Q: The target is a DJ-1/PfpI family protein from Pseudomonas aeruginosa, and the binder is an antibody Fv. Residues are numbered sequentially along each chain.
Target sequence: MPEPRLIACLIYPDVMSLDVTGPLQVFASANVERQRQGLPPFYRIQVLGERSEAVPSSAGIRICADLAWRDCPPESLDTLLVPGGLGVEAQTRNADLLAWLKAAEPCIRQLGSVCS
Starting design, heavy (H:) and light (L:) chains: VH: EVQLQESGPSLVKPSQTLSLTCSVTGDSISIYAWSWIRKFPGNKLEYMGYITRRGDSYYHPSLKSRISITRDTSKNQHYLQLSSVTTEDTATYYCANPSAIYWGEGTLVTVSA VL: DIVLTQSPATLSVTPGDSVSLSCRASQSVSKTLHWYQQKSHESPRLLIKYASSLESGIPSRFSGSGSGTDFTLSINSVETEDFGMYFCQQGEDKLPTFGGGTKLEIK

Backbone model:
């Protein structure tokens, strides 16, 4: 019996909201179709941020992180999505986040960036 | 909730291969990626190695010639094999996820003639 | 290998005391340093991750600080269930290493 694949999306201040919601909606729609068939979901979706709180996007809407990235074991991930946005440059200077990403890369099936 | 259970012989003779199994129940974070950690007499901990979700293995350099960490995802089991054991391999062996958040109960393995 | 040196090797205290345990790394591990507690006949339990982030379910009397090579685990008002071994672990390299441990004992 296959387990759901863990799909995580990292968010940060001034993230491009479409780069978050677009890809995640594709995974969510697959789960909806599985539910219509009475089957277990394909995916478990989590939004990761610096803290479990609302994060402002560049579109003016807030996106809630489900979990702080420090609380997500990197080896648990199937897929990690790193969206673009005006705030990405600040994240390149976040040494703890970069160390976490370095630990995650060899463990995950798929690491992806999203551009708009 | 993740549950981890080590199993295997508690006594192994020198020069033989030590073989341990870890059975996993719970969510997906513990099914594919796995580590083995041992505690020697005298309270020293050694991270022996781990296998990733993609199947890549990373081993302690001192063990690399005689260690194998493998898995069977259809059985939710992970395996440790340590060849050519000596009395210096006597330790309590733990299975754990690679981030070492979830630990098994540990099993004492004694290497003695 | 990144060597972690813990001090003191043993720390004898009375319940209610506040204590600090030291972990020094042979080279920088940035903030990728974690703290574990192991009581007699139990498996290690994660207390602090990434130098200062408290693991869920761990009492707030535990705290961590440090970066680079010098790290401290602090326990404010030690309780009787806190006695046991404490280990630091670096996760900067692909292969983690552990410190030699500090034994926290009564009196």
All structures and binding outcomes discussed here come from a structure prediction model, not from experiments. The starting design is the first incumbent. What does H:R54W, in CDR-H2, do to it?

A: This mutation is predicted to be deleterious, so the incumbent stays. H:Arg54 is modelled forming a salt bridge with target Glu105, hydrogen bonding to the backbone of Glu105, Pro106 and Ile108, and packing on Pro106, Ile108 and Arg109. The mutant has no reliable modelled pose, so its contacts can't be compared. A likely reason is that tryptophan has no positive charge to pair with Glu105.

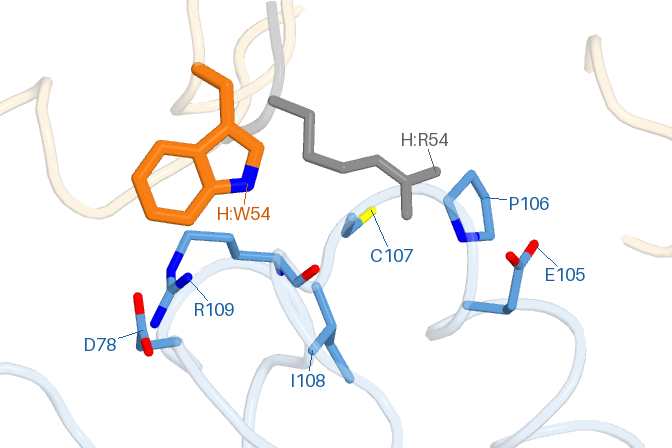
Close-up of H:R54W, with the old side chain in gray, the new one in orange and target residues Asp78, Glu105, Pro106, Cys107, Ile108 and Arg109 in blue. Throughout, dashed lines are the polar contacts of just the one model drawn; the text counts only contacts that most of the models share.

Q: The next candidate is H:Y32R + H:R54G, which adds an arginine in CDR-H1 and removes the one in CDR-H2. How does it fare?

A: The pair is predicted to be deleterious, and the incumbent is kept. H:Tyr32 has no steady contact with the target, whereas H:Arg54 makes the salt bridge and backbone hydrogen bonds just described. Glycine has no side chain to replace them, which probably matters, though the mutations were not separated. The model does not place this mutant confidently either.

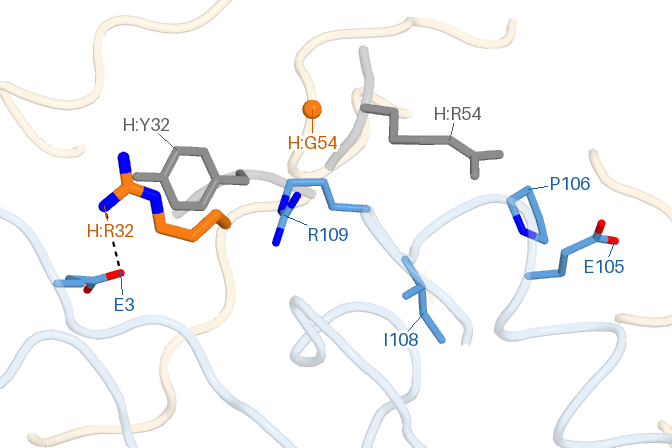
Close-up of H:R54G and H:Y32R, with target residues Glu3, Glu105, Pro106, Ile108 and Arg109.

Q: What about H:I31V + H:Y32M, both in CDR-H1?

A: Together they are predicted to be neutral, and the incumbent remains in place. H:Ile31 packs on target Glu3, and the slightly smaller valine loses that steady contact. Position 32 has none before or after. The Glu3 contact therefore seems to contribute little, although two small effects could also cancel.

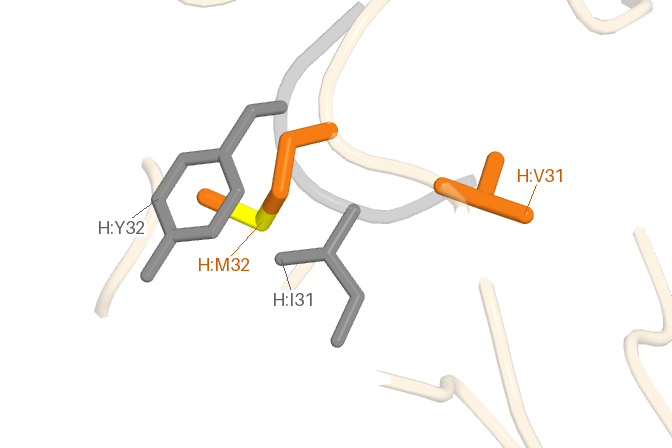
Close-up of H:I31V and H:Y32M, with the old binder laid onto the new pose and no target residue close enough to be drawn.

Q: Now H:S28R + L:Y50E, one mutation in CDR-H1 and one in CDR-L2. What happens?

A: This candidate is predicted to be deleterious and is not carried forward. H:Ser28 sits only at the fringe of target Glu3, while L:Tyr50 packs on target Arg70 and Trp100. Glutamate lacks the aromatic ring that could rest against Trp100, a plausible source of loss. Still, the mutant's pose is unreliable and the two changes can't be told apart.

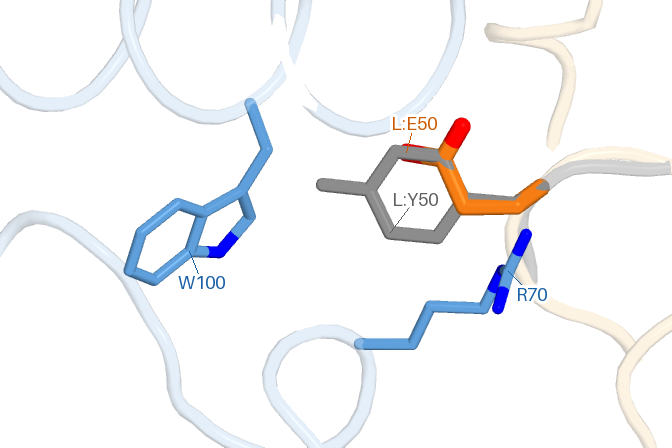
Close-up of L:Y50E, with the variant laid onto the earlier design's pose and target residues Arg70 and Trp100.

Q: Back in CDR-H2, what does H:R54S do?

A: It is predicted to be deleterious, leaving the incumbent unchanged. Serine is polar, so it could still hydrogen bond, but it is short and uncharged. The inference is that it can't replace an arginine that pairs with target Glu105 and also reaches the backbone of Glu105, Pro106 and Ile108. No dependable pose shows what serine does instead.

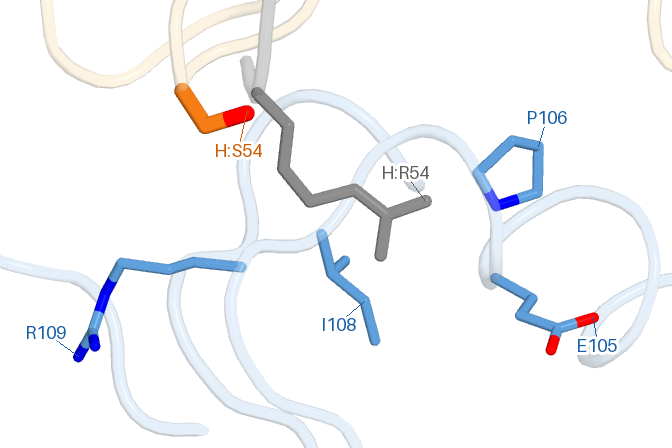
Close-up of H:R54S, with target residues Glu105, Pro106, Ile108 and Arg109.

Q: Next is L:K49E, at a framework position beside CDR-L2. What is its effect?

A: The prediction is deleterious, and the incumbent stands. L:Lys49 forms a salt bridge with target Asp71 and packs on Arg70 and Asp71. Glutamate reverses the charge, so attraction to Asp71 would probably become repulsion. The mutant's own contacts remain unknown for want of a trustworthy pose.

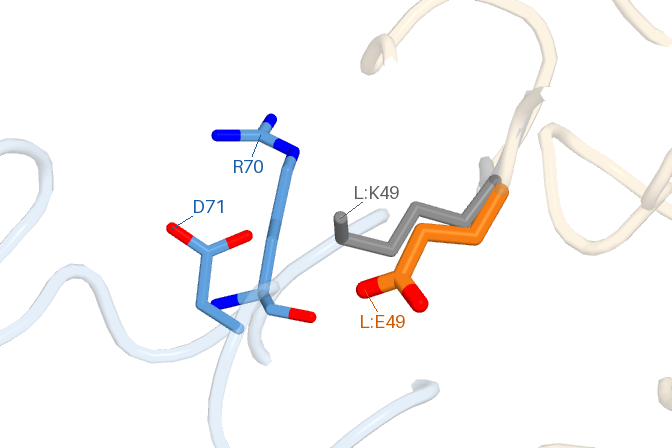
Close-up of L:K49E, with the variant laid onto the earlier design's pose and target residues Arg70 and Asp71.

Q: And L:K49Q, which makes the same position neutral?

A: That too is predicted to be deleterious, with no change of incumbent. Glutamine is polar and fairly long but can't form a salt bridge with target Asp71. Since it introduces no negative charge, the result suggests that losing lysine's positive charge is costly in itself. Again, the modelled pose is too uncertain to read.

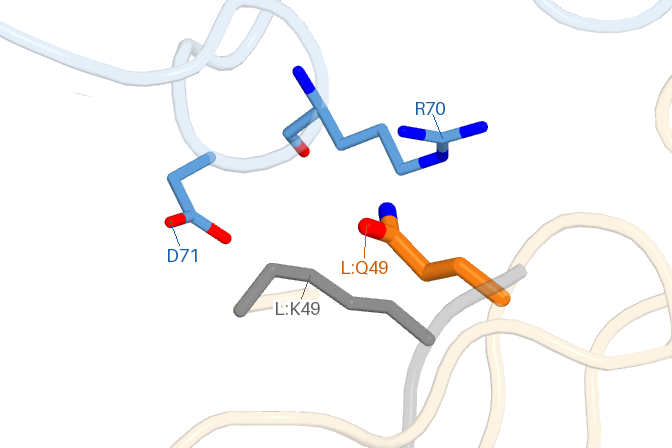
Close-up of L:K49Q, with target residues Arg70 and Asp71.

Q: Does H:R54H, with a ring that can hydrogen bond, change the picture at H:54?

A: H:R54H is predicted to be deleterious, and the incumbent keeps H:Arg54. Histidine is shorter than arginine and often uncharged, so it is probably a poor substitute for the salt bridge to target Glu105 and the neighbouring backbone hydrogen bonds. Its placement is not confident enough to show which contacts survive.

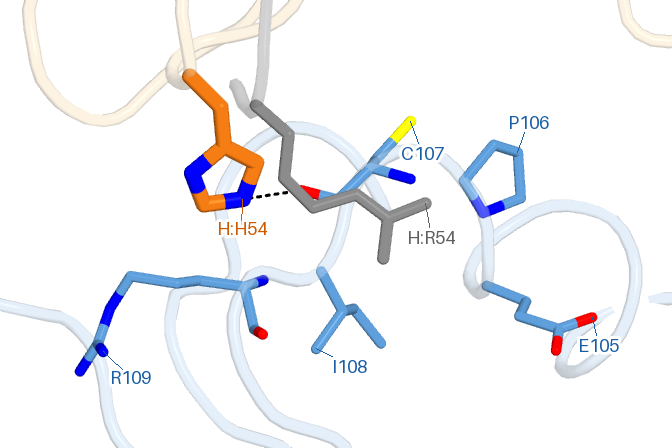
Close-up of H:R54H, with target residues Glu105, Pro106, Cys107, Ile108 and Arg109.

Q: Consider H:Y32I + H:P98Y, in CDR-H1 and CDR-H3. How does this pair do?

A: It is predicted to be deleterious, so neither mutation is kept. H:Tyr32 has no steady target contact, while H:Pro98 packs on target Glu75. Tyrosine is much larger than proline and may not fit there, but the pair leaves the cause unresolved, and the model offers no clear pose.

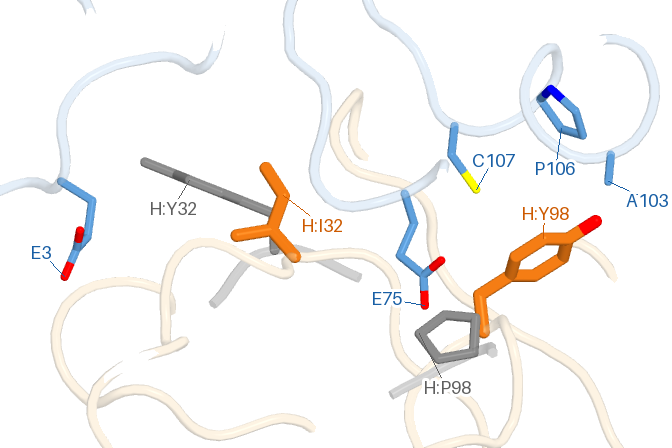
Close-up of H:P98Y and H:Y32I, with target residues Glu3, Glu75, Ala103, Pro106 and Cys107.

Q: What does L:K94R do in CDR-L3, swapping one positive side chain for another?

A: It is predicted to be beneficial, and the mutant becomes the incumbent. L:Lys94 makes no steady target contact, whereas L:Arg94 packs on target Pro106, perhaps because its larger end group offers more surface. Elsewhere, H:Thr52 gains a hydrogen bond to the backbone of Pro106, and L:Ser30 and the backbone of L:Lys31 gain hydrogen bonds to Asp96. L:Lys49 stops packing on Arg70.

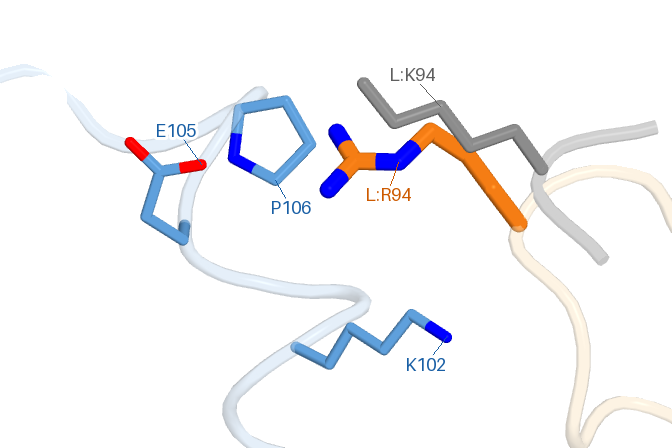
Close-up of L:K94R, with target residues Lys102, Glu105 and Pro106.

Q: On that new incumbent, what does H:S99K do in CDR-H3?

A: It is predicted to be strongly deleterious, and the incumbent is retained. H:Ser99 hydrogen bonds to target Glu75 through both its backbone and its side chain. Lysine's charge is opposite to glutamate's, so charge alone would not predict this loss. Its greater size may disturb the close arrangement, but no reliable pose is available to confirm that.

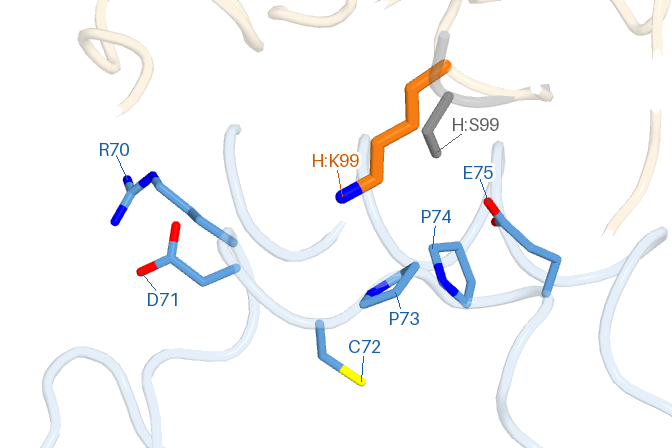
Close-up of H:S99K, with target residues Arg70, Asp71, Cys72, Pro73, Pro74 and Glu75.

Q: H:A33R also brings a positive charge towards Glu75, this time from CDR-H1. What is the outcome?

A: This mutation is predicted to be strongly deleterious, and H:Ala33 stays. Alanine packs on target Glu75 with a very small side chain. Arginine could in principle attract the glutamate, but it is far bulkier, so crowding is the likelier explanation. The uncertain mutant pose leaves that as an inference.

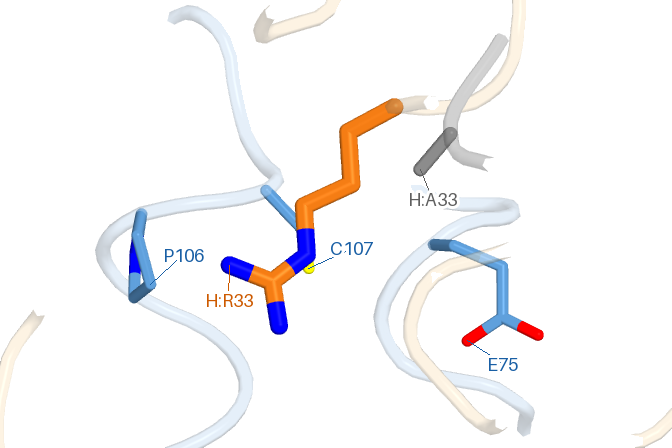
Close-up of H:A33R, with target residues Glu75, Pro106 and Cys107.

Q: What if the new arginine in CDR-L3 is replaced by an aromatic, L:R94F?

A: The change is predicted to be strongly deleterious, so L:Arg94 remains. Arginine packs on target Pro106, and a phenylalanine might be expected to do likewise, yet it has no positive charge to offer near the acidic Glu105. That loss may explain the result, though the model gives no firm view of the mutant.

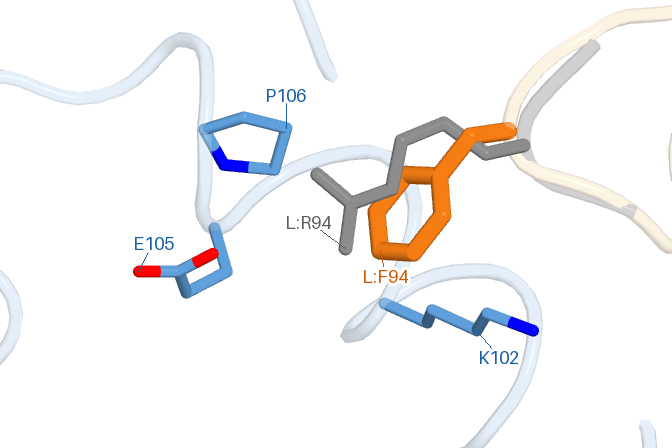
Close-up of L:R94F, with the variant laid onto the earlier design's pose and target residues Lys102, Glu105 and Pro106.

Q: Next, H:S30E + L:S53T, in CDR-H1 and CDR-L2. What follows?

A: The pair is predicted to be deleterious and is dropped. H:Ser30 lies at the edge of target Glu3; H:Glu30 instead lies near Glu75, where like charges would be unfavourable. L:Thr53 stays marginal, near Arg70 and Asp71. H:Arg53 gains a salt bridge with Asp78, and H:Ala33 and H:Tyr50 now pack on Pro106. Against that, H:Thr52 loses its Pro106 hydrogen bond and Cys107 packing, and H:Arg54 its Pro106 packing. The mutations' separate effects are unknown.

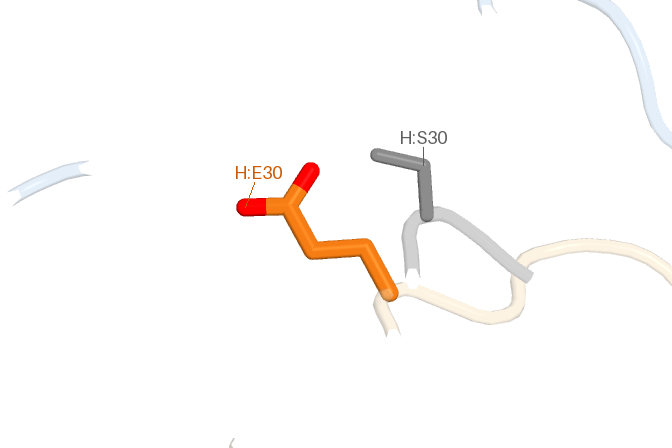
Close-up of H:S30E, with the old binder laid onto the new pose and no target residue close enough to be drawn.

Q: What about H:N97Y in CDR-H3?

A: It is predicted to be strongly deleterious, and the incumbent holds. H:Asn97 hydrogen bonds to target Glu75. Tyrosine can also hydrogen bond, so its much larger ring is the more probable problem. The mutant's contacts can't be judged, as its pose is not confident.

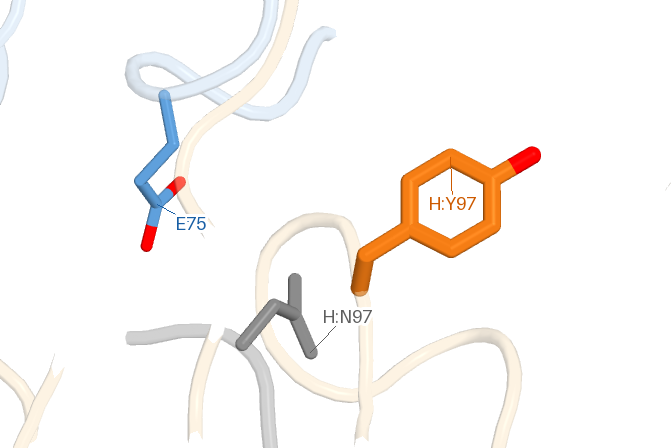
Close-up of H:N97Y, with target residue Glu75.

Q: L:K31S removes a positive charge from CDR-L1, close to Asp96. What does it do?

A: L:K31S is predicted to be beneficial and becomes the incumbent. L:Lys31 packs on target Asp96 and hydrogen bonds to it through its backbone. L:Ser31 keeps the backbone bond and adds one from its side chain, so a short polar group seems to suit this spot. H:Arg53 also gains packing on Ile108, while L:Ser30 loses its hydrogen bond to Asp96.

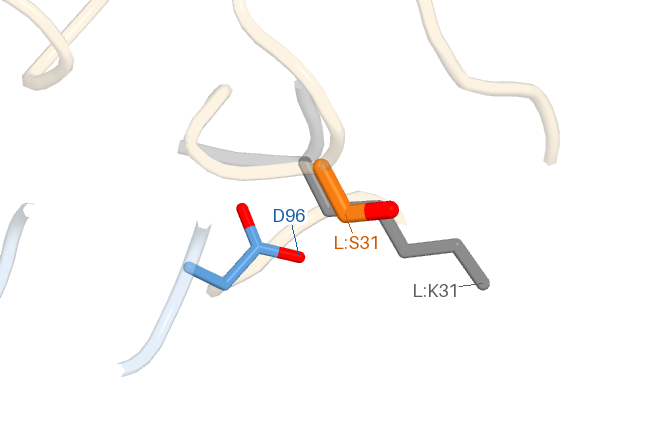
Close-up of L:K31S, with target residue Asp96.

Q: And L:E92V + L:P96Y, both in CDR-L3?

A: Together they are predicted to be beneficial, and both are carried forward. L:Glu92 sits near target Asp96, a like charge; L:Val92 removes that probable repulsion and lies at the margin of Ala99 and Lys102. L:Pro96 has no steady contact, and L:Tyr96 only skirts Ala103. Elsewhere, L:Arg94 gains a salt bridge with Glu105, and H:Arg53 gains a hydrogen bond to the backbone of Ser76 but loses packing on Ile108 and Arg109. Neither mutation can be credited alone.

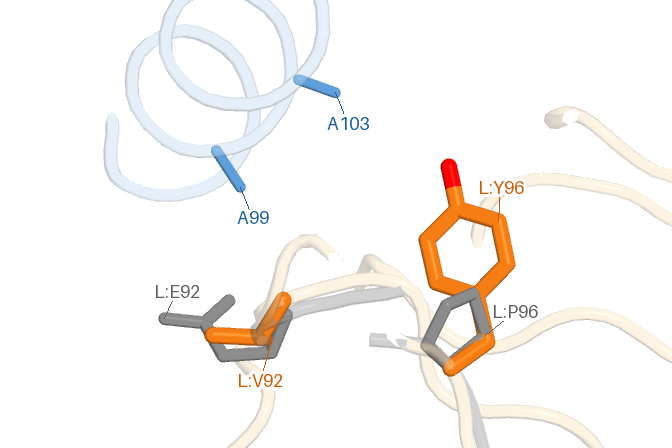
Close-up of L:E92V and L:P96Y, with target residues Ala99 and Ala103.

Q: Which design is best overall, and what does this target want from a binder?

A: The best is the incumbent carrying L:K31S + L:E92V + L:K94R + L:P96Y, predicted to be far better than the start, with a modelled interface of moderate confidence.
Final design: VH: EVQLQESGPSLVKPSQTLSLTCSVTGDSISIYAWSWIRKFPGNKLEYMGYITRRGDSYYHPSLKSRISITRDTSKNQHYLQLSSVTTEDTATYYCANPSAIYWGEGTLVTVSA VL: DIVLTQSPATLSVTPGDSVSLSCRASQSVSSTLHWYQQKSHESPRLLIKYASSLESGIPSRFSGSGSGTDFTLSINSVETEDFGMYFCQQGVDRLYTFGGGTKLEIK

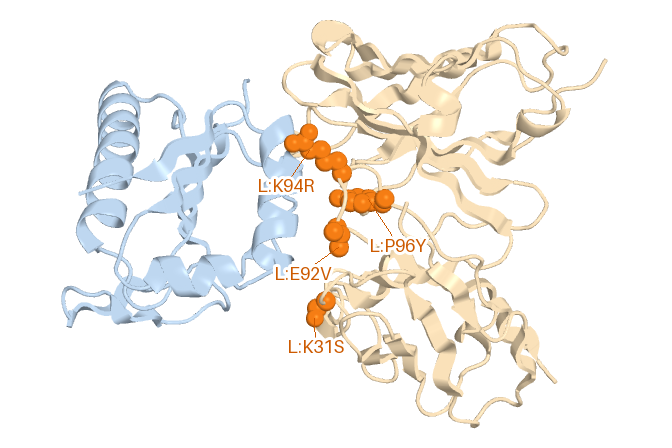
The whole final complex, with the target pale blue, the binder pale orange and the side chains that differ from the start shown as orange spheres.

The predictions favor positive side chains facing the target's acidic residues at particular positions. H:54 should stay arginine, near Glu105: tryptophan, serine and histidine all fare worse, as does glycine in a pair. L:49 should stay lysine, opposite Asp71, since both glutamate and glutamine are disfavored. At L:94, arginine is preferred to lysine and strongly preferred to phenylalanine.

Positive charge is not a general remedy, however. Around Glu75, the predictions favor keeping H:Ala33 small and H:Asn97 and H:Ser99 compact and polar; the larger replacements tried there, including arginine and lysine, are strongly disfavored. Near Asp96, serine is preferred to lysine at L:31.

Other lessons are less certain because mutations came together. Keeping L:Tyr50 and H:Pro98, and avoiding glutamate at H:30, are reasonable precautions. Valine at L:92 with tyrosine at L:96 is favored only as a pair. H:31 and H:32 appear to tolerate valine and methionine together, so they look less critical.